# Mutating an antibody Fv against an Acinetobacter protein

The target was a Fels-1 Prophage Protein-like family protein from Acinetobacter.

Target sequence: MLSSAVIAKTSSSVYSPAKGVICDKYICADKKGVSKKLTAKYLGTYKANKAFSQGDFDKSAFTLSNGVFCDTKTKLCHVDRYFENGHRSKIDRTTTDRLFKNK

Starting Fv, numbered sequentially along each chain: VH: QITLKESGPTLVKPTQTLTLTCTFSGFSFTLGSVYISWIRQPPGKALEWLASIRASGSTYNNPSLKSRLTVTKDTSKNQVVLTMTNMDPVDTATYYCARFPDSIFAPEEGGVWGQGTLVTVSS VL: DIQMTQSPSSLSTSVGDRVTITCRASQGIVNDLAWYQQKPGKAPKLLIYAASILQSGVASRFSGSGSGTDFTFTISSLQPEDVATYFCQQDATRYLTFGQGTKLEIK

In silico complex, binder last:
């Protein structure tokens, strides 16, 4: 039996607490992007205030704790946030469908 | 609190191999959305990225330095090791290790750097 | 490879003045941009990450803005302890690149 604590650590804990909503340990988002209201609702006001304190940041493009990158302008999520030779990584169909397929 | 500290020789002769160790604490480097990088700064010059390593063991090297660089990890000791072969006086610089998160909302925030170690390459 | 072009290379101004430093990426990087302060003989200190998010413990006079290719770093009211070199850094690719730095001095 291998230690599941090493494998199951919080860095990969991405879940959907409601239709069209994706959360990780730190933030929640919907098809319009990272949402302070949704973050407060599902993760609590302390985490919401911490994530949304200080400065103005782009809520429309974001990286989840599992590395998946989502962009509300393209309505696509990608397996990671990195460019390679000027191109986005592969589309992550599961996350894309969860966030953007609620038309 | 996240900390990183570079250790290794401060004087190396031309053609020798440099080995630097980054010892870190305050975060887990077993599974996560962080990576550790080696970056150098020649005296009075800009910062230059050398290499990165991820918890998976995947590495990425600066193409201009090609196969001179090897980065390995020992997660049981909270260490990352840089090996740089065929040192030359132009490689004289302060060498840093740094940790960067993939998510901006993690409590680790942005990049955290060690204090750096000056390595002088001279005969 | 993403090149970071920083302007100006040096700046001399007075205590209390507003300071603006810009950084331009050779391709769109969304907001994968950080700003650092470096004093002589010291490690870089993170001030701003994700283009606009203030690092914990950093004075509120520091701010960042921008998205895509054009980014701005601002000190709203320069203090004597802000004399340093400032530089941007991108990590939108697996190969990190840095701006060449802006040396900030007080007249």
């Amino acid at each position: 039996m291998l230690s599941s604590a090493v494998i199951a650590k919080t860095s990969s804990s991405v879940y959907s607490p409601a239709k069209g909503v994706i959360c990780d340990k730190y933030i929640c988002a919907d098809k319009k992007g990272v949402s302070k209201k949704l973050t407060a609702k599902y993760l609590g006001t302390y985490k919401a205030n911490k994530a949304f304190s200080q400065g103005d940041f782009d809520k429309s493009a974001f990286t989840l704790s599992n590395g998946v990158f989502c962009d509300t302008k393209t309505k696509l999520c990608h397996v990671d946030r990195y460019f390679e030779n000027g191109h986005r990584s592969k589309i992550d169909r599961t996350t894309t469908d969860r966030l953007f397929k609620n038309k | 609190q996240i900390t990183l500290k570079e250790s290794g020789p401060t004087l190396v002769k031309p053609t020798q191999t440099l080995t630097l160790t980054c010892t870190f604490s305050g975060f887990s480097f077993t599974l996560g959305s962080v990576y550790i990088s080696w970056i150098r700064q020649p005296p009075g010059k800009a910062l230059e990225w050398l290499a990165s390593i991820r918890a998976s063991g995947s590495t990425y090297n600066n193409p201009s330095l090609k196969s001179r660089l090897t980065v390995t990890k020992d997660t049981s000791k909270n260490q990352v090791v840089l090996t740089m072969t065929n040192m030359d006086p132009v490689d004289t610089a302060t060498y840093y290790c740094a940790r960067f998160p993939d998510s901006i909302f993690a409590p680790e925030e942005g990049g955290v750097w060690g204090q750096g170690t000056l390595v002088t390459v001279s005969s | 490879d993403i090149q970071m072009t920083q302007s100006p290379s040096s700046l001399s101004t007075s205590v209390g003045d507003r300071v603006t430093i810009t950084c331009r990426a050779s391709q769109g990087i969304v907001n994968d941009l950080a700003w650092y302060q470096q004093k002589p003989g010291k490690a870089p200190k993170l001030l701003i990450y994700a283009a606009s998010i203030l690092q914990s413990g950093v004075a509120s006079r520091f701010s960042g803005s921008g998205s895509g290719t054009d980014f701005t770093f601002t000190i709203s009211s320069l203090q004597p302890e802000d004399v340093a070199t400032y530089f941007c850094q991108q990590d939108a690719t697996r190969y990190l690149t840095f701006g060449q730095g802006t040396k900030l001095e007080i007249k």

Every structure and effect described here came from computational prediction, not from measurement.

## Step 1: VH Tyr35 and VL Ser52

Together, VH p.Tyr35Leu and VL p.Ser52Lys were predicted to leave binding about the same. In CDR-L2, lysine replaced a hydrogen bond to the backbone of target Asp56 with a salt bridge to that residue. In CDR-H1, leucine lost the tyrosine's faint contact with target Arg81 and Tyr82, while VH Pro107 came off target Tyr26. Gains and losses may have cancelled, and the starting design remained the parent.

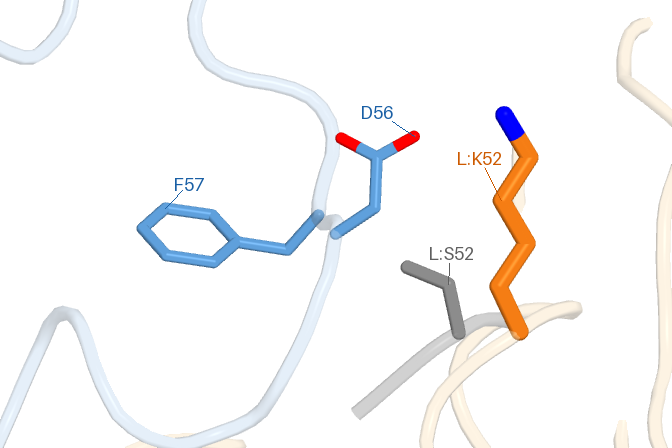
VL p.Ser52Lys beside target Asp56 and Phe57, with the old side chain in gray, the new one in orange and target residues in blue. The close-ups each come from a single predicted structure, whose polar contacts are dashed; the description keeps to bonds found in a majority of the models.

## Step 2: VH Ser103 and Glu108

The CDR-H3 mutations VH p.Ser103Gly and p.Glu108Met were predicted to impair binding and were dropped. Position 103 only grazed the target before and after, and position 108 made no lasting contact. VH Pro107 again lost its packing against target Tyr26. Glycine may have loosened the loop, though the contacts offered little explanation.

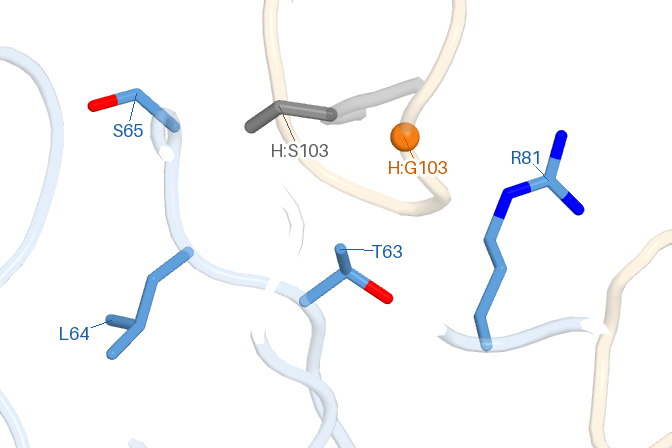
VH p.Ser103Gly with target Thr63, Leu64, Ser65 and Arg81.

## Step 3: VH Thr30 and Asp102

Combining VH p.Thr30Ser with p.Asp102Pro impaired predicted binding, so the parent stayed. In CDR-H3, Asp102 had held target Arg81 through a salt bridge and a backbone hydrogen bond, and had hydrogen-bonded to target Tyr82. Proline, which lacks both the charge and a backbone NH, kept none of this. It was the likelier cause, since VH position 30 had no stable target contact either way.

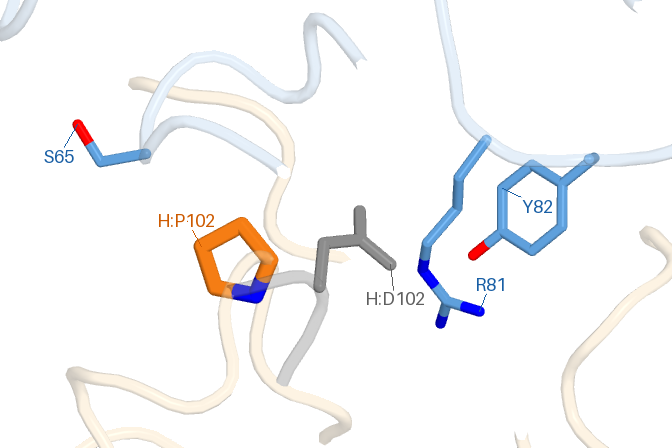
VH p.Asp102Pro near target Ser65, Arg81 and Tyr82.

## Step 4: VL Asp91

On its own, VL p.Asp91Glu was predicted to impair binding and was not kept. This CDR-L3 glutamate retained the salt bridge and backbone hydrogen bond to target Arg81 and even added packing, so lost contacts did not explain the result. Perhaps the extra methylene made the same pairing more strained.

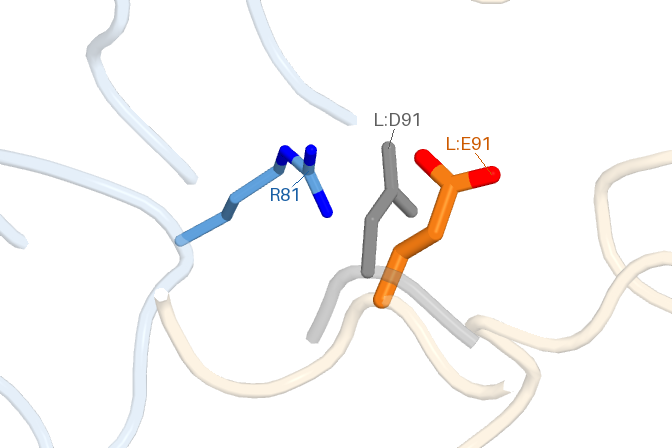
VL p.Asp91Glu beside target Arg81.

## Step 5: VH Leu31 and VL Asn31

VH p.Leu31Val with VL p.Asn31Asp was predicted to impair binding, leaving the parent in place. The VH residue traded a glancing contact with target Ser11 for one with Ser65. The VL residue lost its light touch on target Asp58 and Ala61, and VL Ser52 lost its hydrogen bond to target Asp56. Repulsion between the new carboxylate and this acidic loop was one possible reason.

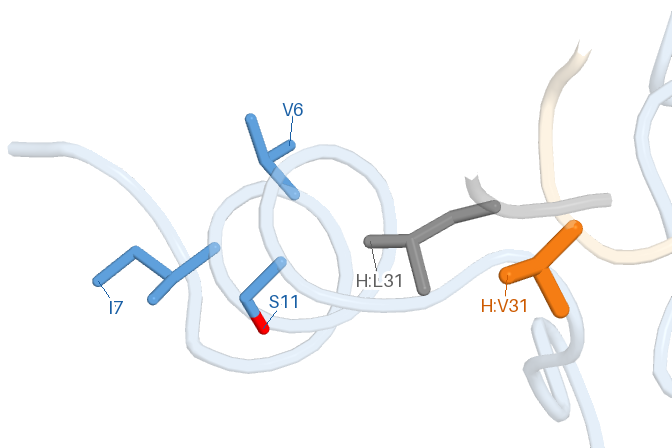
VH p.Leu31Val with target Val6, Ile7 and Ser11.

## Step 6: VH Ser33 and VL Gln27

The pairing of VH p.Ser33Thr and VL p.Gln27Val impaired modelled binding and was set aside. Threonine in CDR-H1 began to brush target Ser12 and Ser65, while valine in CDR-L1 gave up marginal contact with target Phe83 and Gly86. VH Pro107 also left target Tyr26. These small shifts did not single out either mutation.

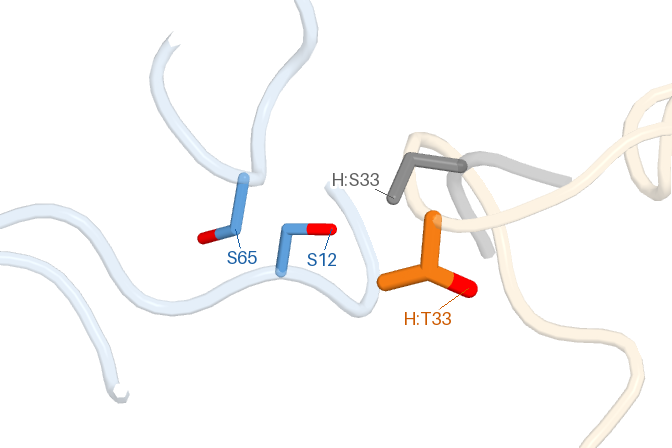
VH p.Ser33Thr near target Ser12 and Ser65.

## Step 7: VL Ile53 and Thr93

VL p.Ile53Tyr and p.Thr93Trp were together predicted to impair binding severely, and both were discarded. In the parent, VL Ile53 had rested against target Phe57 and VL Thr93 against target Phe83. The mutant could not be placed reliably on the target, so its contacts were unknown. The larger rings may have overcrowded either site.

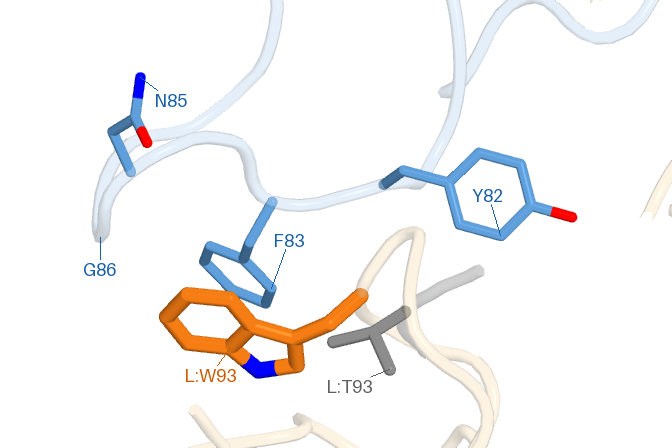
VL p.Thr93Trp with target Tyr82, Phe83, Asn85 and Gly86.

## Step 8: VL Leu54

Predicted binding was essentially unchanged by VL p.Leu54Phe, and the parent was retained. Leucine in CDR-L2 had packed against target Gln54, whereas phenylalanine met it through a hydrogen bond between backbones. Such a bond needs no particular side chain, which suggested that the ring added little.

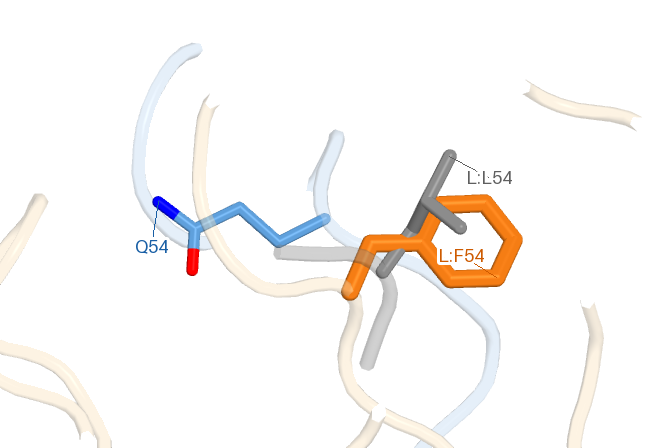
VL p.Leu54Phe beside target Gln54.

## Step 9: VL Ser52

The single mutation VL p.Ser52Arg was predicted to improve binding, and this design became the parent. Serine's hydrogen bond to the backbone of target Asp56 gave way to a salt bridge, so a long, positive side chain appeared to suit this acidic loop. Lysine had made a similar bridge in step 1 without a net gain, perhaps because its companion mutation offset it or because arginine's guanidinium group fitted better.

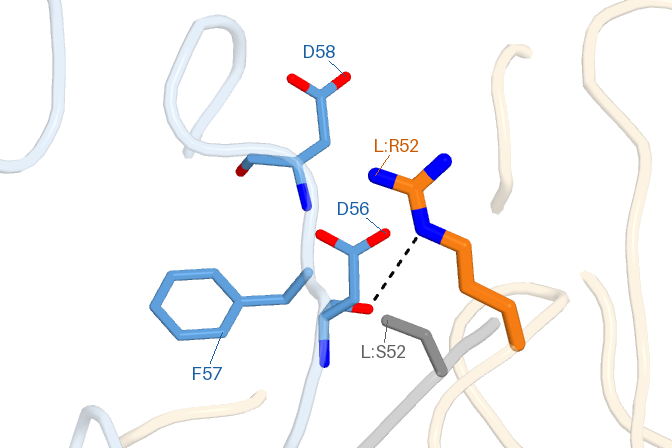
VL p.Ser52Arg with target Asp56, Phe57 and Asp58.

## Step 10: VH Ala106 and VL Thr93

VH p.Ala106Phe plus VL p.Thr93Val made little difference to predicted binding, and neither was carried forward. The CDR-H3 phenylalanine kept alanine's contact with target Tyr26 and also reached Leu64 and Ser65. Valine lay against target Phe83 as threonine had, while VL Val30 replaced VL Ala92 in packing on that ring. VH Thr30 gained a hydrogen bond to target Ser11, yet the broader contact brought no clear benefit.

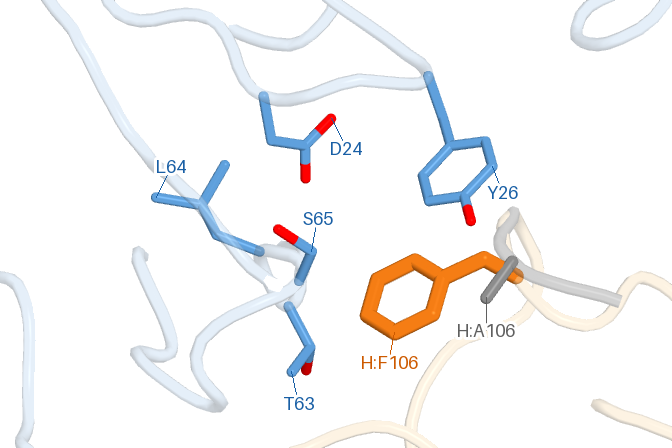
VH p.Ala106Phe among target Asp24, Tyr26, Thr63, Leu64 and Ser65.

## Step 11: VH Ser103 and VL Asp91

Introducing VH p.Ser103Gly and VL p.Asp91Gly was predicted to impair binding greatly, so the parent stood. VL Gly91 kept the backbone hydrogen bond to target Arg81 but could not form the salt bridge. VH Gly103 lost the hydrogen bond that serine made to the backbone of target Thr63 in this parent, and neighbouring VH Ile104 let go of target Gln54 and Phe57. Missing polar groups and more flexible loops could both have contributed.

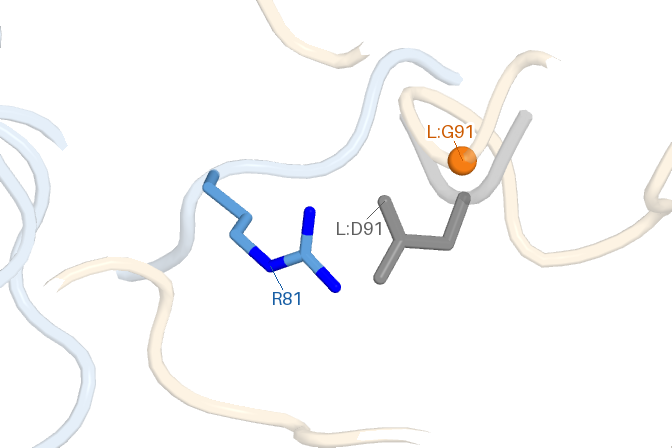
VL p.Asp91Gly beside target Arg81.

## Step 12: VL Arg52 and Asp91

VL p.Arg52His with p.Asp91Glu sharply impaired predicted binding and was rejected. Histidine, shorter and mostly neutral, still contacted target Asp56 but without the salt bridge. Glutamate kept its bonds to target Arg81, while VH residues 102 to 104 lost hydrogen bonds to target Arg81, Thr63 and Gln54. Steps 4 and 9 suggested that each mutation carried a cost.

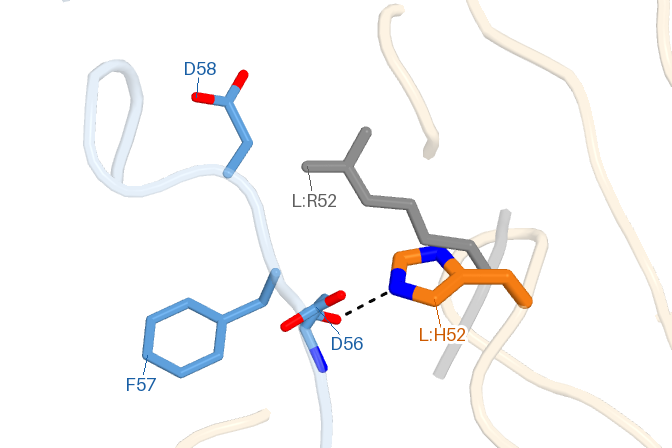
VL p.Arg52His with target Asp56, Phe57 and Asp58.

## Step 13: VH Ser103 and VL Ile53

VH p.Ser103Thr and VL p.Ile53Leu were jointly predicted to improve binding, and both entered the parent. Threonine preserved the hydrogen bond to the backbone of target Thr63 and added packing there, plausibly through its extra methyl group. Leucine stayed on target Phe57 while shifting from Gln54 to Gly55. VL Val30 also took over from VL Ala92 in packing against target Phe83. Either mutation, or both, may have refined the fit.

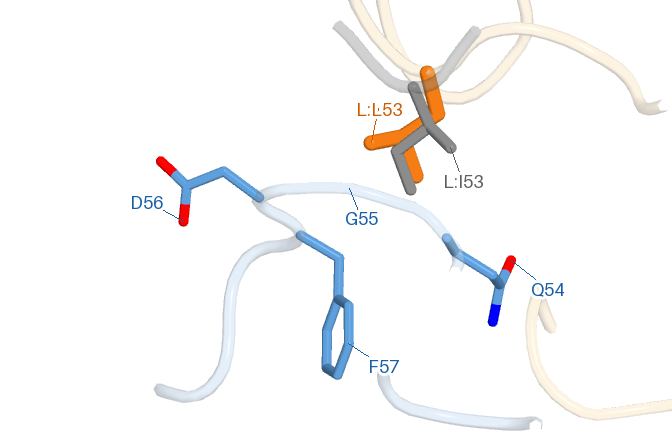
VL p.Ile53Leu alongside target Gln54, Gly55, Asp56 and Phe57.

## Step 14: VH Asp102 and VL Thr93

The combination of VH p.Asp102Glu and VL p.Thr93Arg was predicted to impair binding heavily and went no further. Despite keeping the charge, glutamate lost the bonds to target Arg81 and Tyr82 and lay against Gly67 instead. Arginine gave up threonine's packing on target Phe83 and only skimmed Tyr82, while VH Arg54 moved from target Tyr82 to Asp80. The longer side chains seemed a poor match for this target loop.

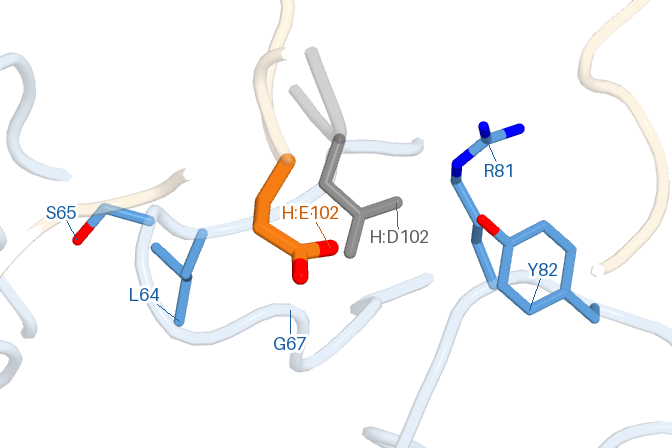
VH p.Asp102Glu with target Leu64, Ser65, Gly67, Arg81 and Tyr82.

## Step 15: VL Leu53

VL p.Leu53Phe alone was predicted to impair binding severely, so leucine stayed. The ring still reached target Phe57 and exchanged Gly55 for Gln54. However, VH Ile104 lost its hold on target Gln54 and Phe57, and VH Thr103 stopped packing against target Thr63. An aromatic residue here probably crowded CDR-H3, which would also fit the tyrosine result in step 7.

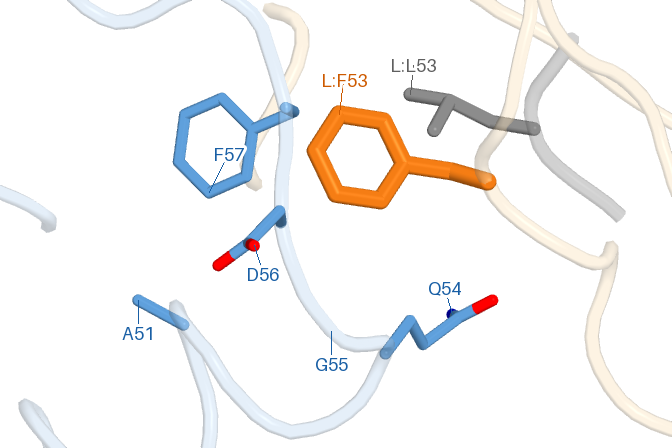
VL p.Leu53Phe near target Ala51, Gln54, Gly55, Asp56 and Phe57.

## Step 16: VH Asp102 and VL Asp91

Pairing VH p.Asp102Pro with VL p.Asp91Asn impaired computed binding, and the parent was kept. Neither replacement could form a salt bridge with target Arg81, although asparagine preserved the backbone hydrogen bond. Target Tyr82 also lost its contacts with VH positions 54 and 102. Removing the negative charge around target Arg81 was a likely contributor.

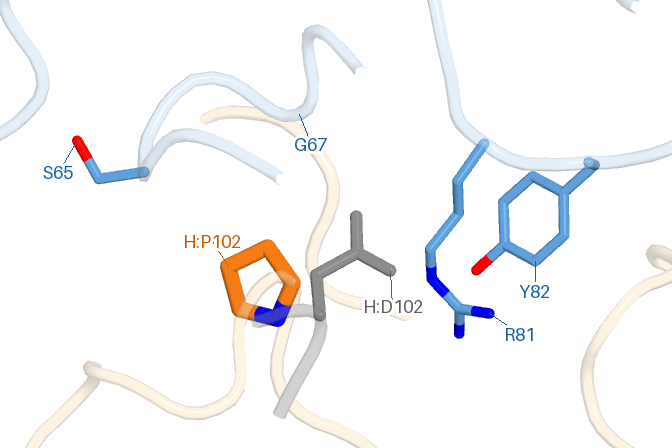
VH p.Asp102Pro with target Ser65, Gly67, Arg81 and Tyr82.

## Step 17: VH Ser56 and VL Asp32

VH p.Ser56Asp together with VL p.Asp32Tyr was predicted to improve binding, giving a new parent. In CDR-L1, tyrosine replaced a salt bridge to target Arg81 with packing, possibly a cation–π interaction. The gain came even though VH Asp102 lost its salt bridge to that arginine and VH Arg54 its hydrogen bond to target Tyr82. VH position 56 made no persistent contact before or after, so tyrosine was the more plausible contributor, but it was never tested alone.

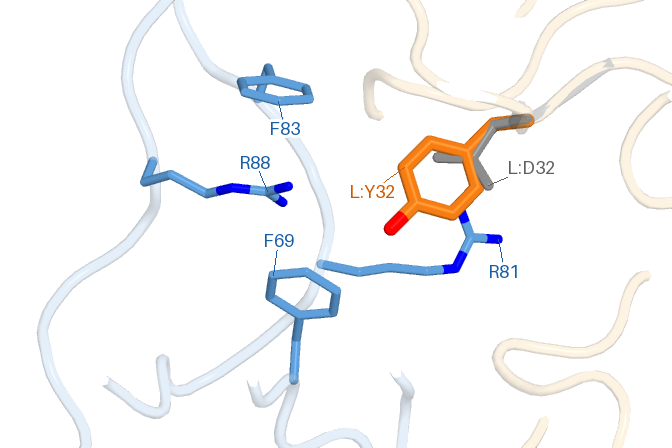
VL p.Asp32Tyr among target Phe69, Arg81, Phe83 and Arg88.

## Step 18: VH Gly32 and Phe105

VH p.Gly32Lys and p.Phe105Gly were predicted to impair binding greatly and were not adopted. Gly32 in CDR-H1 had formed a hydrogen bond between its backbone and that of target Gly67, which lysine lost. Removing the CDR-H3 ring erased its packing against target Tyr26, Ile27 and Phe57, and VH Ile104 lost its contacts with target Gln54 and Phe57. These losses apparently outweighed new contacts made by VH Thr103 and VL Tyr32.

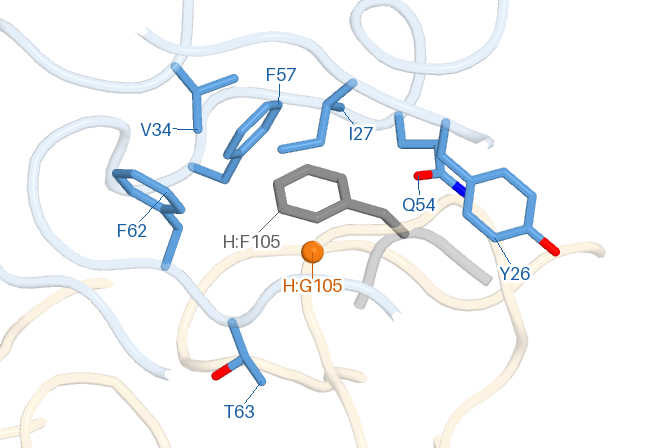
VH p.Phe105Gly with target residues including Tyr26, Ile27, Val34 and Phe57.

## The resulting design

The best design was the parent from step 17, carrying VH p.Ser56Asp and p.Ser103Thr with VL p.Asp32Tyr, p.Ser52Arg and p.Ile53Leu. Together these were predicted to improve binding greatly over the start, and the interface was modelled with confidence.

Final sequence: VH: QITLKESGPTLVKPTQTLTLTCTFSGFSFTLGSVYISWIRQPPGKALEWLASIRADGSTYNNPSLKSRLTVTKDTSKNQVVLTMTNMDPVDTATYYCARFPDTIFAPEEGGVWGQGTLVTVSS VL: DIQMTQSPSSLSTSVGDRVTITCRASQGIVNYLAWYQQKPGKAPKLLIYAARLLQSGVASRFSGSGSGTDFTFTISSLQPEDVATYFCQQDATRYLTFGQGTKLEIK

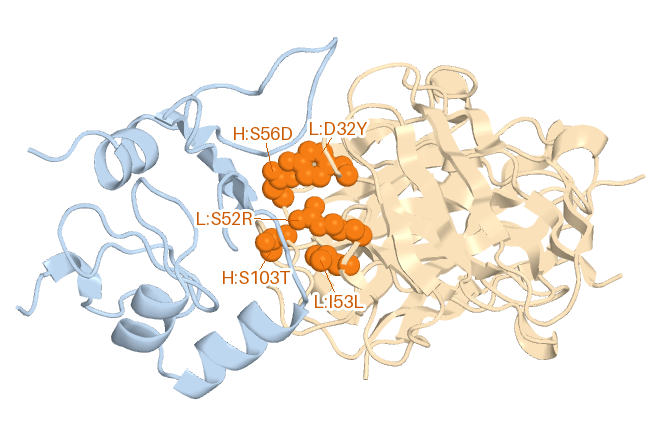
The whole final complex, with the target in pale blue, the binder in pale orange and side chains that differ from the start as orange spheres.

## What this target wants from a binder

The predictions favored a close fit around the target loop from Asp80 to Phe83. Short acidic side chains suited VL 91 and VH 102, where aspartates bonded to target Arg81 and, from VH, Tyr82. Not every salt bridge was needed, as the best design packed VL Tyr32 against target Arg81. VL Arg94 paired with target Asp80, and the compact VL Val30 and Thr93 lay against target Phe83.

Elsewhere, the favored design covered target Tyr26, Ile27 and Phe57 with aromatic VH Phe105, supported by VH Ile104, VH Pro107 and an aliphatic leucine at VL 53. Threonine at VH 103 offered target Thr63 both a hydrogen bond and packing, and VH Gly32 met the backbone of target Gly67. Arginine was preferred at VL 52 beside target Asp56, although the final model showed a hydrogen bond to that residue's backbone in place of the salt bridge.

The clearest things to avoid, each tested alone, were phenylalanine at VL 53 and glutamate at VL 91. With less certainty, paired mutations argued against replacing VH Asp102, neutralizing VL Asp91, putting large residues at VL 93 or VH 32, and introducing glycine at VH 103 or 105.